Substitutions in a minibinder against a Cyclobacteriaceae four helix bundle protein

Our target is a four helix bundle protein from Cyclobacteriaceae.

Here is its sequence, which may be one domain of the protein: MAKYERFEDLPVWRHAIKIGVRIYQLAESERLAKDYCAKDQLIGSAISISNNIAEGFKYNQNRQFIRFLEIAKGSAGELRSQLFCYSK

And here is the minibinder we start from: MSEEKEKRLEEVSRRVDEVSEKLDAAFEELIKNGVKYVDIEGFVEFVDMFVLLIEEQIDVYKE

The predicted pose of the binder on its target:
Amino acid sequence: MAKYERFEDLPVWRHAIKIGVRIYQLAESERLAKDYCAKDQLIGSAISISNNIAEGFKYNQNRQFIRFLEIAKGSAGELRSQLFCYSK
Amino acid sequence: MSEEKEKRLEEVSRRVDEVSEKLDAAFEELIKNGVKYVDIEGFVEFVDMFVLLIEEQIDVYKE
């Protein structure tokens, strides 16, 4: 925690934001544009990753940050599963 | 905080950046040329590398 003062400076948060940006771009592709339910699920899972990292960081306690990083990892797993569903 | 764990975190972060940039270039080229195929496998690799980064971040904070 002492190395970074703001969650925006965390490499893990910045990478989570990149995932989110790319999911929005994927959701605009013609392949997914017609599947509104799939788009909402992908976007939700992606946004949950960065949101949980930021929330965990703001508690300013190592144990809480670990807890929220575990939640963010679960959201990344959900996103991975959803990507396989739409790879067909 | 272990210096070894921090170096692993930085290395994994660099690897995630490399995978992300390859995906970015391929993704934008496909979209720009009107190709409807999206590189889902490359996206899954990006997510897999990101999960490794989360695990390294957790390791840093366990101490």

Every structure we discuss is a computed model, and every binding outcome is a prediction drawn from such models, not a measurement.

With S13L/V44I, predicted binding comes out stronger than for the starting design. On the binder's first helix, Ser13 hydrogen-bonds to target His15, whereas Leu13 rests on target Pro11. On the second helix, Val44 reaches only target Arg80, while the larger Ile44 also reaches Leu83 and Phe84. Burying more nonpolar surface plausibly helps, though we cannot divide the credit. This variant becomes our template, the best design so far, on which new variants are built and judged.

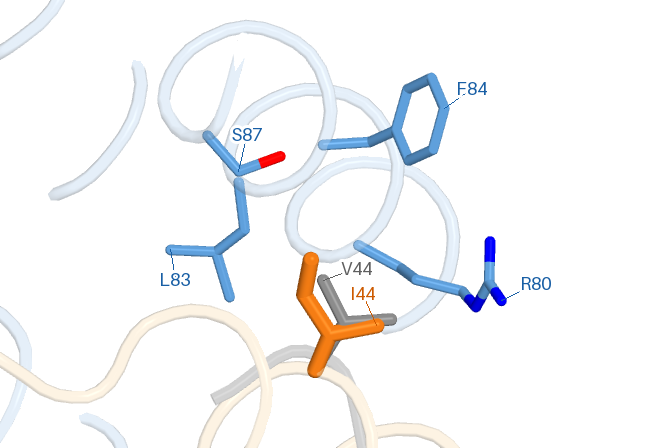
V44I beside target Arg80, Leu83, Phe84 and Ser87, with the old side chain gray, the new one orange and the target residues blue. Dashes in these pictures mark polar contacts in a single prediction; the text goes by what most predictions agree on, which may be fewer bonds.

The S20M form of the binder is predicted to grip the target far less tightly. Ser20, on the first helix, hydrogen-bonds to target Lys18 and Arg22. Methionine gives up those bonds and lies against target His15 and Lys18, suggesting that this spot suits a small polar side chain.

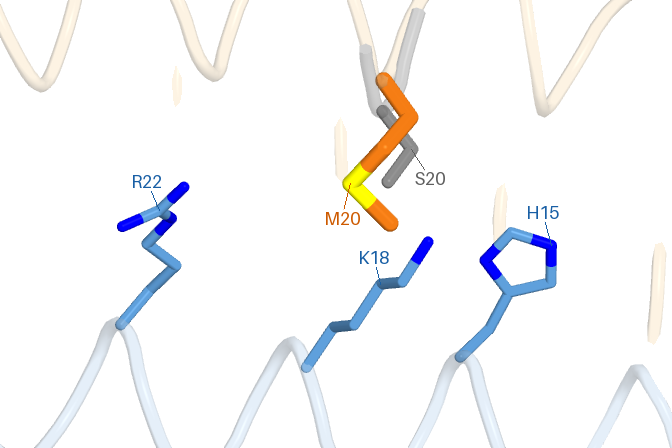
S20M with target His15, Lys18 and Arg22.

The F27S/F43W/I44D/L53V variant's predicted engagement with the target fades sharply. No reliable bound arrangement emerges, so we have only the old contacts to go on. Binder Phe43 sits among target Ile19, Arg22, Ile23 and Leu83, where tryptophan may be too bulky. Asp44 would bring a charge to a largely greasy patch, and the other two substitutions shrink nonpolar side chains that touch the target. Any of these could contribute.

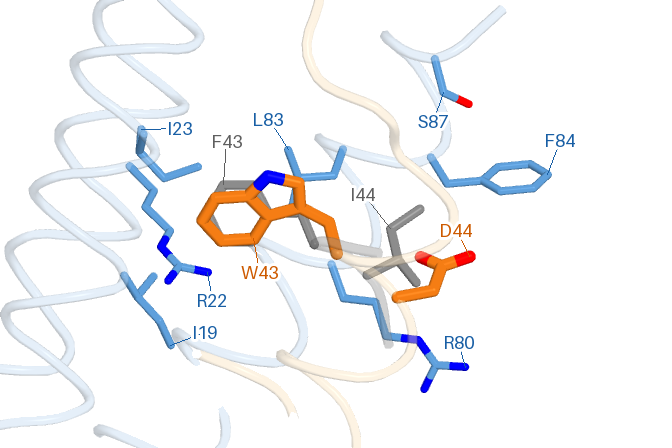
F43W and I44D with target Ile19, Arg22, Ile23, Arg80, Leu83 and Phe84.

As long as F46E/Y61Q is included, the binder is expected to track the template closely. On the second helix, Phe46 covers target His15 and Ile19, while Glu46 forms a salt bridge with target Arg22. Gln61 keeps the tyrosine's contacts with target Phe65 and Ile66 and hydrogen-bonds to Asn62. New polar contacts may offset lost packing, and the template stays.

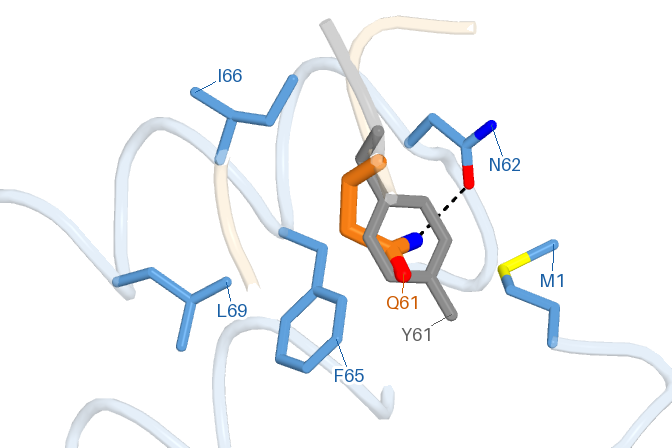
Y61Q with target Asn62, Phe65 and Ile66.

Introduce L53Q and what you get is a decline in predicted binding. Leu53, on the second helix, leans on target Val12. Glutamine still touches that valine and adds a hydrogen bond to target His15. Perhaps that bond cannot repay the cost of taking an amide out of water and placing it against a nonpolar neighbor.

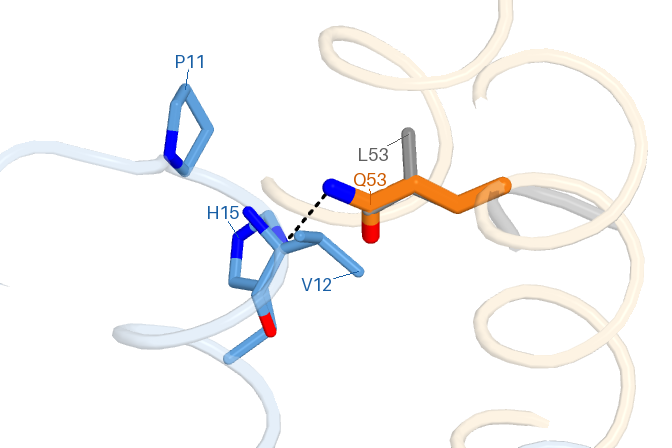
L53Q with target Pro11, Val12 and His15.

With F43L, modelled binding comes out weaker than for the template. Leucine at this second-helix position keeps target Arg22 and Leu83 but no longer reaches Ile19 or Ile23. The phenyl ring seems to span a hydrophobic hollow that the smaller side chain only partly fills.

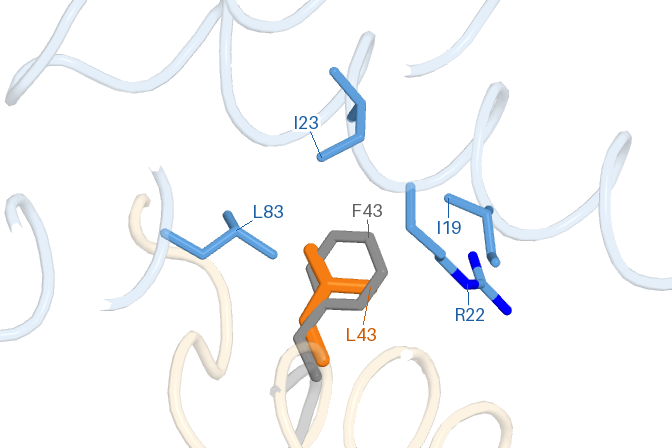
F43L with target Ile19, Arg22, Ile23 and Leu83.

The I44K form is predicted to hold the target less tightly. Lysine still lies along target Leu83 and Phe84, and it hydrogen-bonds to Ser87, but the contact with target Arg80 goes. A flexible, charged side chain is probably a poorer match for this patch than a compact hydrophobic one.

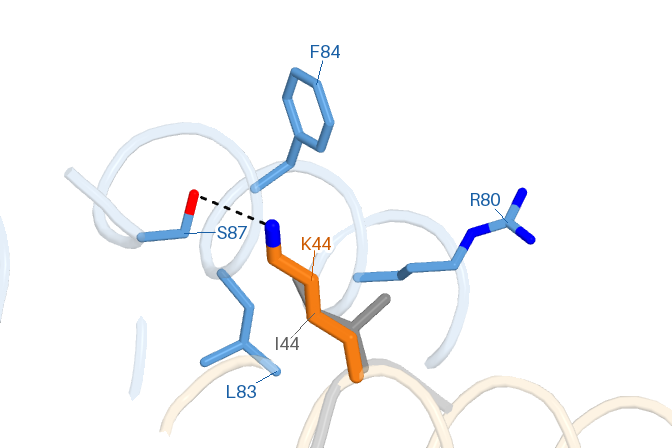
I44K with target Arg80, Leu83, Phe84 and Ser87.

The F46Y variant's computed engagement with the target remains steady, so we keep the template. Tyrosine preserves the ring's packing against target His15 and Ile19 and adds a hydrogen bond to that histidine. Notice that binder Ser20 loses its bonds to target Arg22 here, as it does with L53Q, F43L and I44K. That loss alone is therefore unlikely to explain their declines.

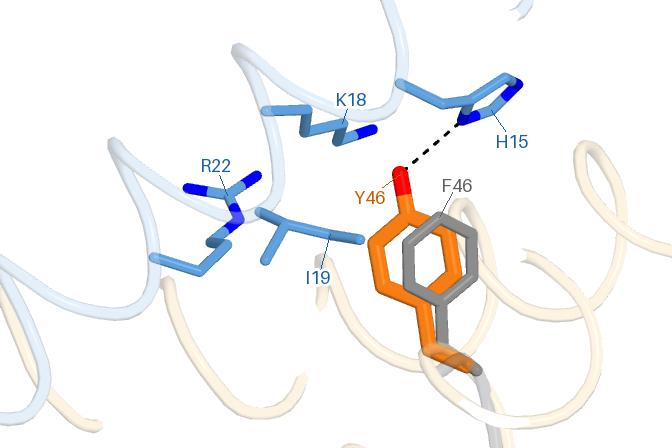
F46Y with target His15, Lys18, Ile19 and Arg22.

With E6K/L23G included, the binder is expected to underperform the template. Both positions are on the first helix. Glu6 only grazes target Lys3, and Lys6 finds no lasting partner. Leu23 lies against target Arg22, a contact that glycine nearly erases. Glycine also tends to loosen helices, making it the likelier cause, though it is not tested alone.

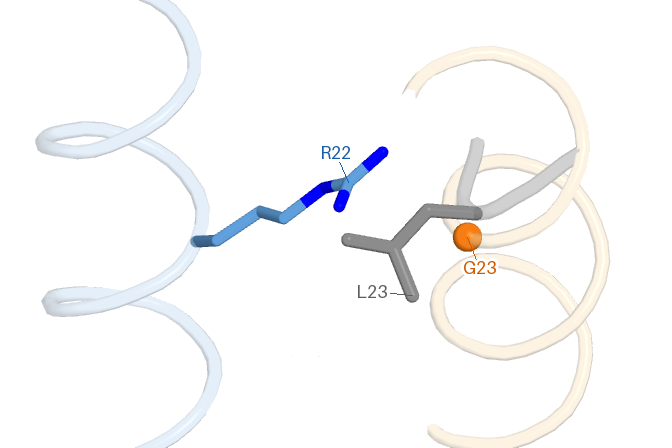
L23G with target Arg22.

Introduce I31R/F43I/E55L/Y61L and you get no real shift in predicted binding. Binder position 31 lets go of target Gln25, and Ile43 loses the ring's reach to target Ile19 and Ile23. Leu55 touches target Lys73 without the former salt bridge. In return, binder Leu61 adds target Met1, and binder Val47 picks up target Ile19. Gains and losses may cancel, and none of these substitutions is carried forward.

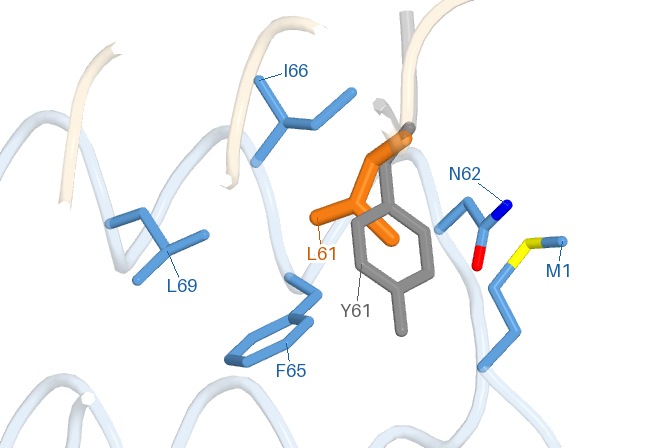
Y61L with target Met1, Asn62, Phe65 and Ile66.

With V16K/S20Q/F27S/I44M, computed binding comes out far weaker than for the template. Met44 keeps the same partners as isoleucine, so the visible damage is mostly on the first helix. Lys16 puts a positive charge near target Lys18, Gln20 loses the serine's hydrogen bonds, and Ser27 hardly reaches target Arg22 and Gln25, where the phenyl ring rests in the template. Repulsion and lost contacts probably add up.

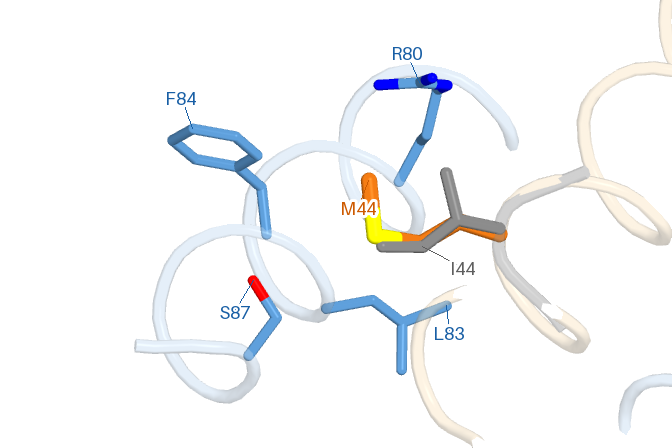
I44M with target Arg80, Leu83, Phe84 and Ser87.

The D17N/D24P form is predicted to grip the target much less tightly. Asn17 retains the hydrogen bond to target His15. Pro24 touches target Arg22 but forfeits the aspartate's salt bridges to both Lys18 and Arg22. Proline also lacks the backbone amide hydrogen that a helix relies on, so it may distort the binder's first helix as well.

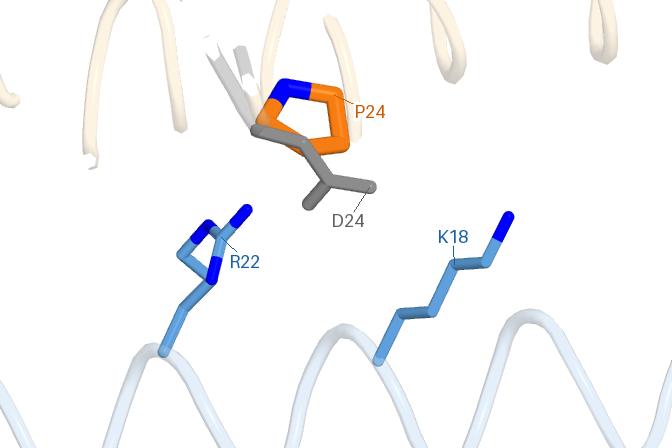
D24P with target Lys18 and Arg22.

The I54E/I58K variant's modelled engagement falls away steeply, and no trustworthy complex is found. In the template, these two second-helix isoleucines together cover target Ile66, Leu69, Glu70, Ala72 and Lys73. You might hope the new charges would pair with that lysine and glutamate, but the result suggests that this stretch needs nonpolar cover at one or both positions.

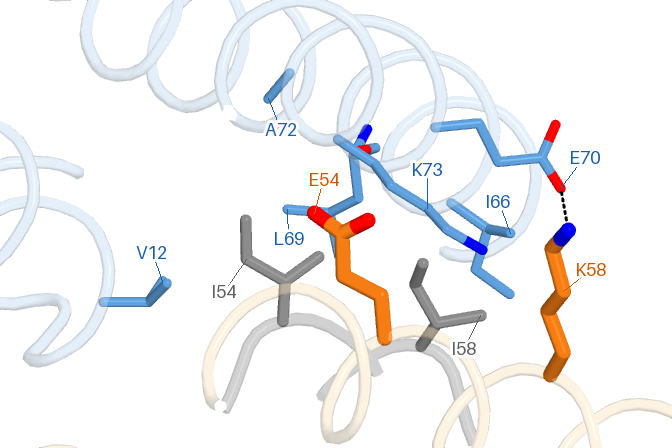
I54E and I58K with target Ile66, Leu69, Glu70, Ala72 and Lys73.

As long as it carries D17E/V51A/E55Q/I58R, the binder is expected to fall far short of the template. Arg58 keeps the isoleucine's partners and gains a salt bridge to target Glu70. However, Glu17 loses the hydrogen bond to target His15, Ala51 scarcely meets target Lys73, and Gln55 reduces the salt bridge with that lysine to a hydrogen bond. One new charge pair apparently cannot make up for the combined changes.

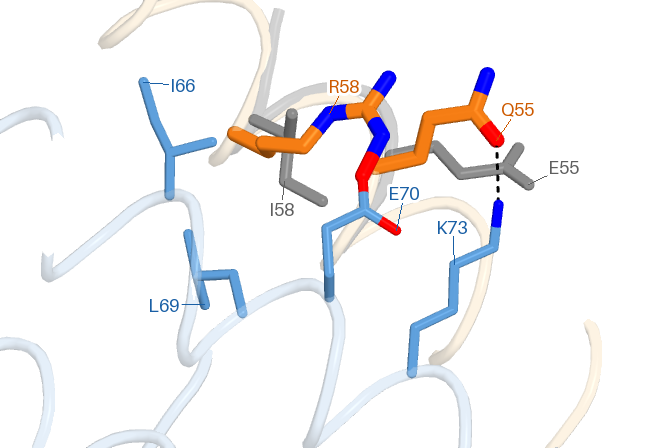
I58R and E55Q with target Ile66, Leu69, Glu70 and Lys73.

Introduce F27L/I44V/F46G/E55M and predicted binding declines. Each substitution gives something up. Leu27 loses target Gln25, Val44 loses target Phe84, Gly46 leaves target His15 and Ile19, and Met55 cannot form the salt bridge to target Lys73. The interface thins in several places, and we cannot single out one cause.

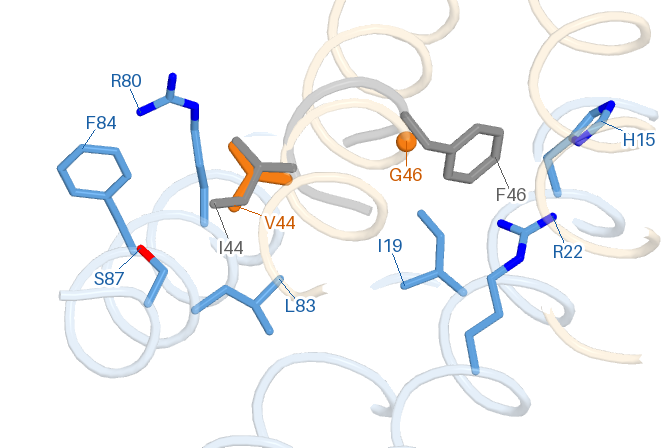
I44V and F46G with target His15, Ile19, Arg80, Leu83 and Phe84.

With D24E/F50L/L53T/I54L, predicted binding comes out far weaker than for the template, and the binder has no dependable placement. In the template, binder Phe50 nestles among target Val12, His15, Ala16, Ile19, Ile49 and Ala76. Shrinking it while reshaping its helix neighbors Leu53 and Ile54 may undo the hydrophobic center of the interface. Lengthening binder Asp24 could also upset its salt bridges.

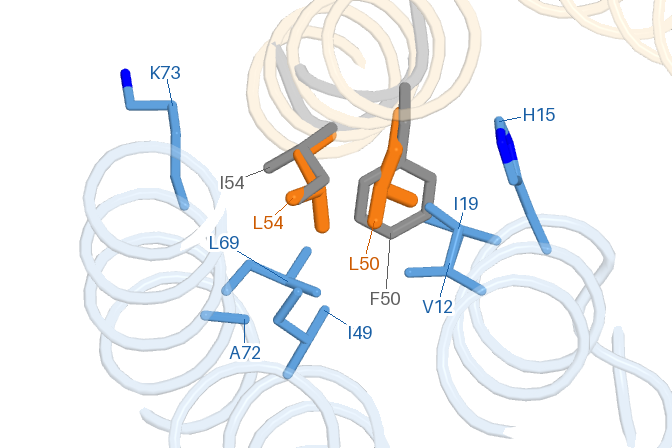
F50L and I54L with target Val12, His15, Ile19, Ile49, Leu69, Ala72 and Lys73.

The F46S form is modelled as holding the target less tightly. Serine abandons the ring's contacts with target His15 and Ile19 and merely brushes Arg22. Recall that tyrosine keeps that packing, and that glutamate, tested alongside Y61Q, trades it for a salt bridge. Serine seems too short to offer either.

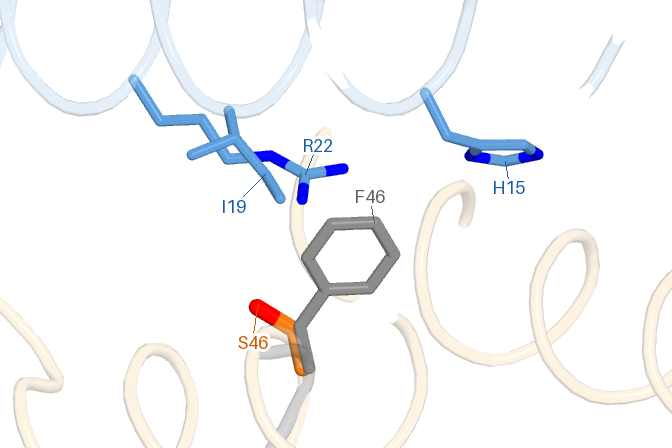
F46S with target His15, Ile19 and Arg22.

The D48K variant's predicted engagement with the target intensifies, and it becomes the template. Asp48, on the second helix, forms a salt bridge with target Arg80. Lysine still lies against that arginine but replaces the attraction with a like charge, and no new contact appears elsewhere. The contacts do not explain this gain.

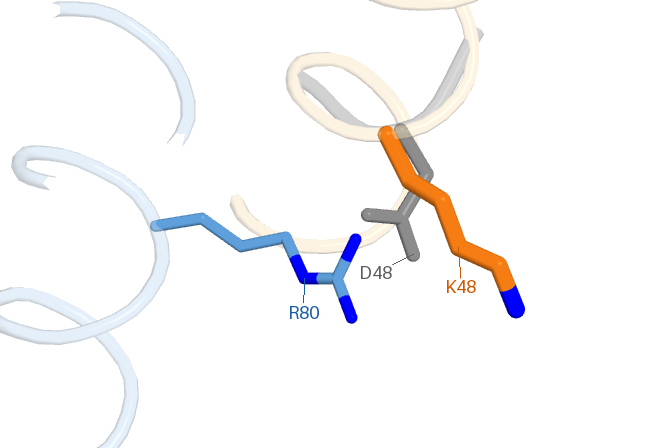
D48K with target Arg80.

With L23M/F43L/M49L/V51E included, the binder is expected to outbind that new template, and we keep all four. Val51 touches target Lys73, whereas Glu51 forms a salt bridge with target Arg80, giving it an acidic partner again. Binder position 23 moves from target Arg22 to His15, amid a wider shift in first-helix contacts, and position 49 has no lasting target contact before or after. Leu43 again loses target Ile19 and Ile23. Since F43L alone is unfavorable in the earlier template, its companions may be compensating for it.

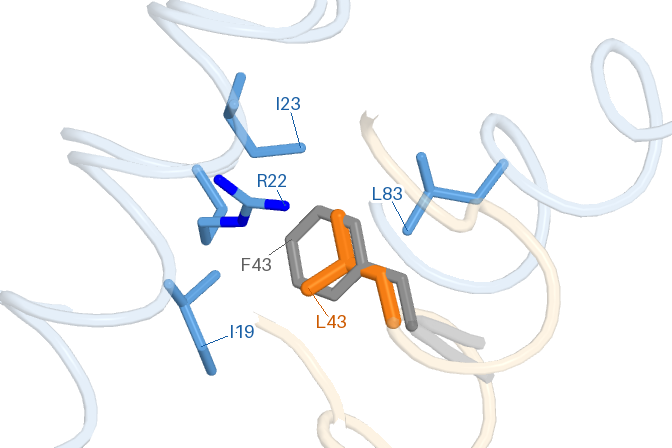
F43L with target Ile19, Arg22, Ile23 and Leu83.

That variant is our best design overall. It carries S13L/L23M/F43L/V44I/D48K/M49L/V51E, its interface is modelled with confidence, and its predicted binding is far better than that of the starting design.

Here is its sequence: MSEEKEKRLEEVLRRVDEVSEKMDAAFEELIKNGVKYVDIEGLIEFVKLFELLIEEQIDVYKE

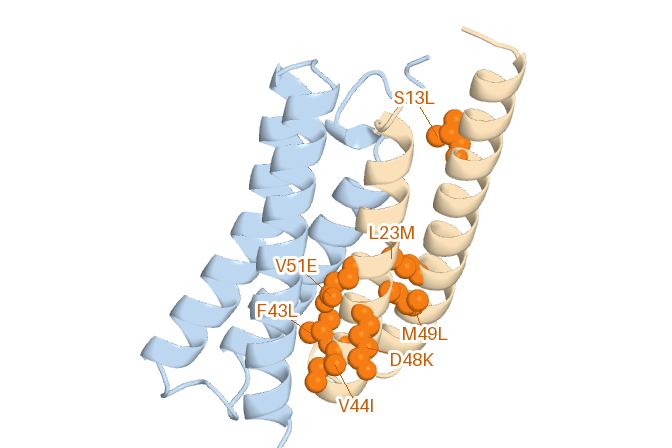
The whole final complex, with the target pale blue, the binder pale orange and the side chains that differ from the start as orange spheres.

So what does this target want? The predictions favor a hydrophobic face along the binder's second helix. Phe50 sits in the pocket around target Val12, Ile19 and Ala76, with Leu53 beside it, and Ile54 and Ile58 cover the stretch around target Leu69. Ile44 suits the patch at target Leu83 and Phe84. Binder position 46 does well with an aromatic ring, and position 43, taken alone, prefers phenylalanine, although the best design manages with leucine. The case for positions 50, 54 and 58 rests on combined substitutions.

Around that face, the predictions favor polar partners: a small serine at binder position 20, an aspartate at 24 for target Lys18, and Lys48 near target Arg80, possibly helped by Glu51. Binder position 61 appears more forgiving. They argue against charged or polar side chains at 44, 53, 54 and 58, against cutting interface rings down to serine or glycine, and probably against glycine or proline within the helices. An added hydrogen bond or salt bridge is no guarantee of better predicted binding, especially when it comes at the price of a well-placed hydrophobic side chain.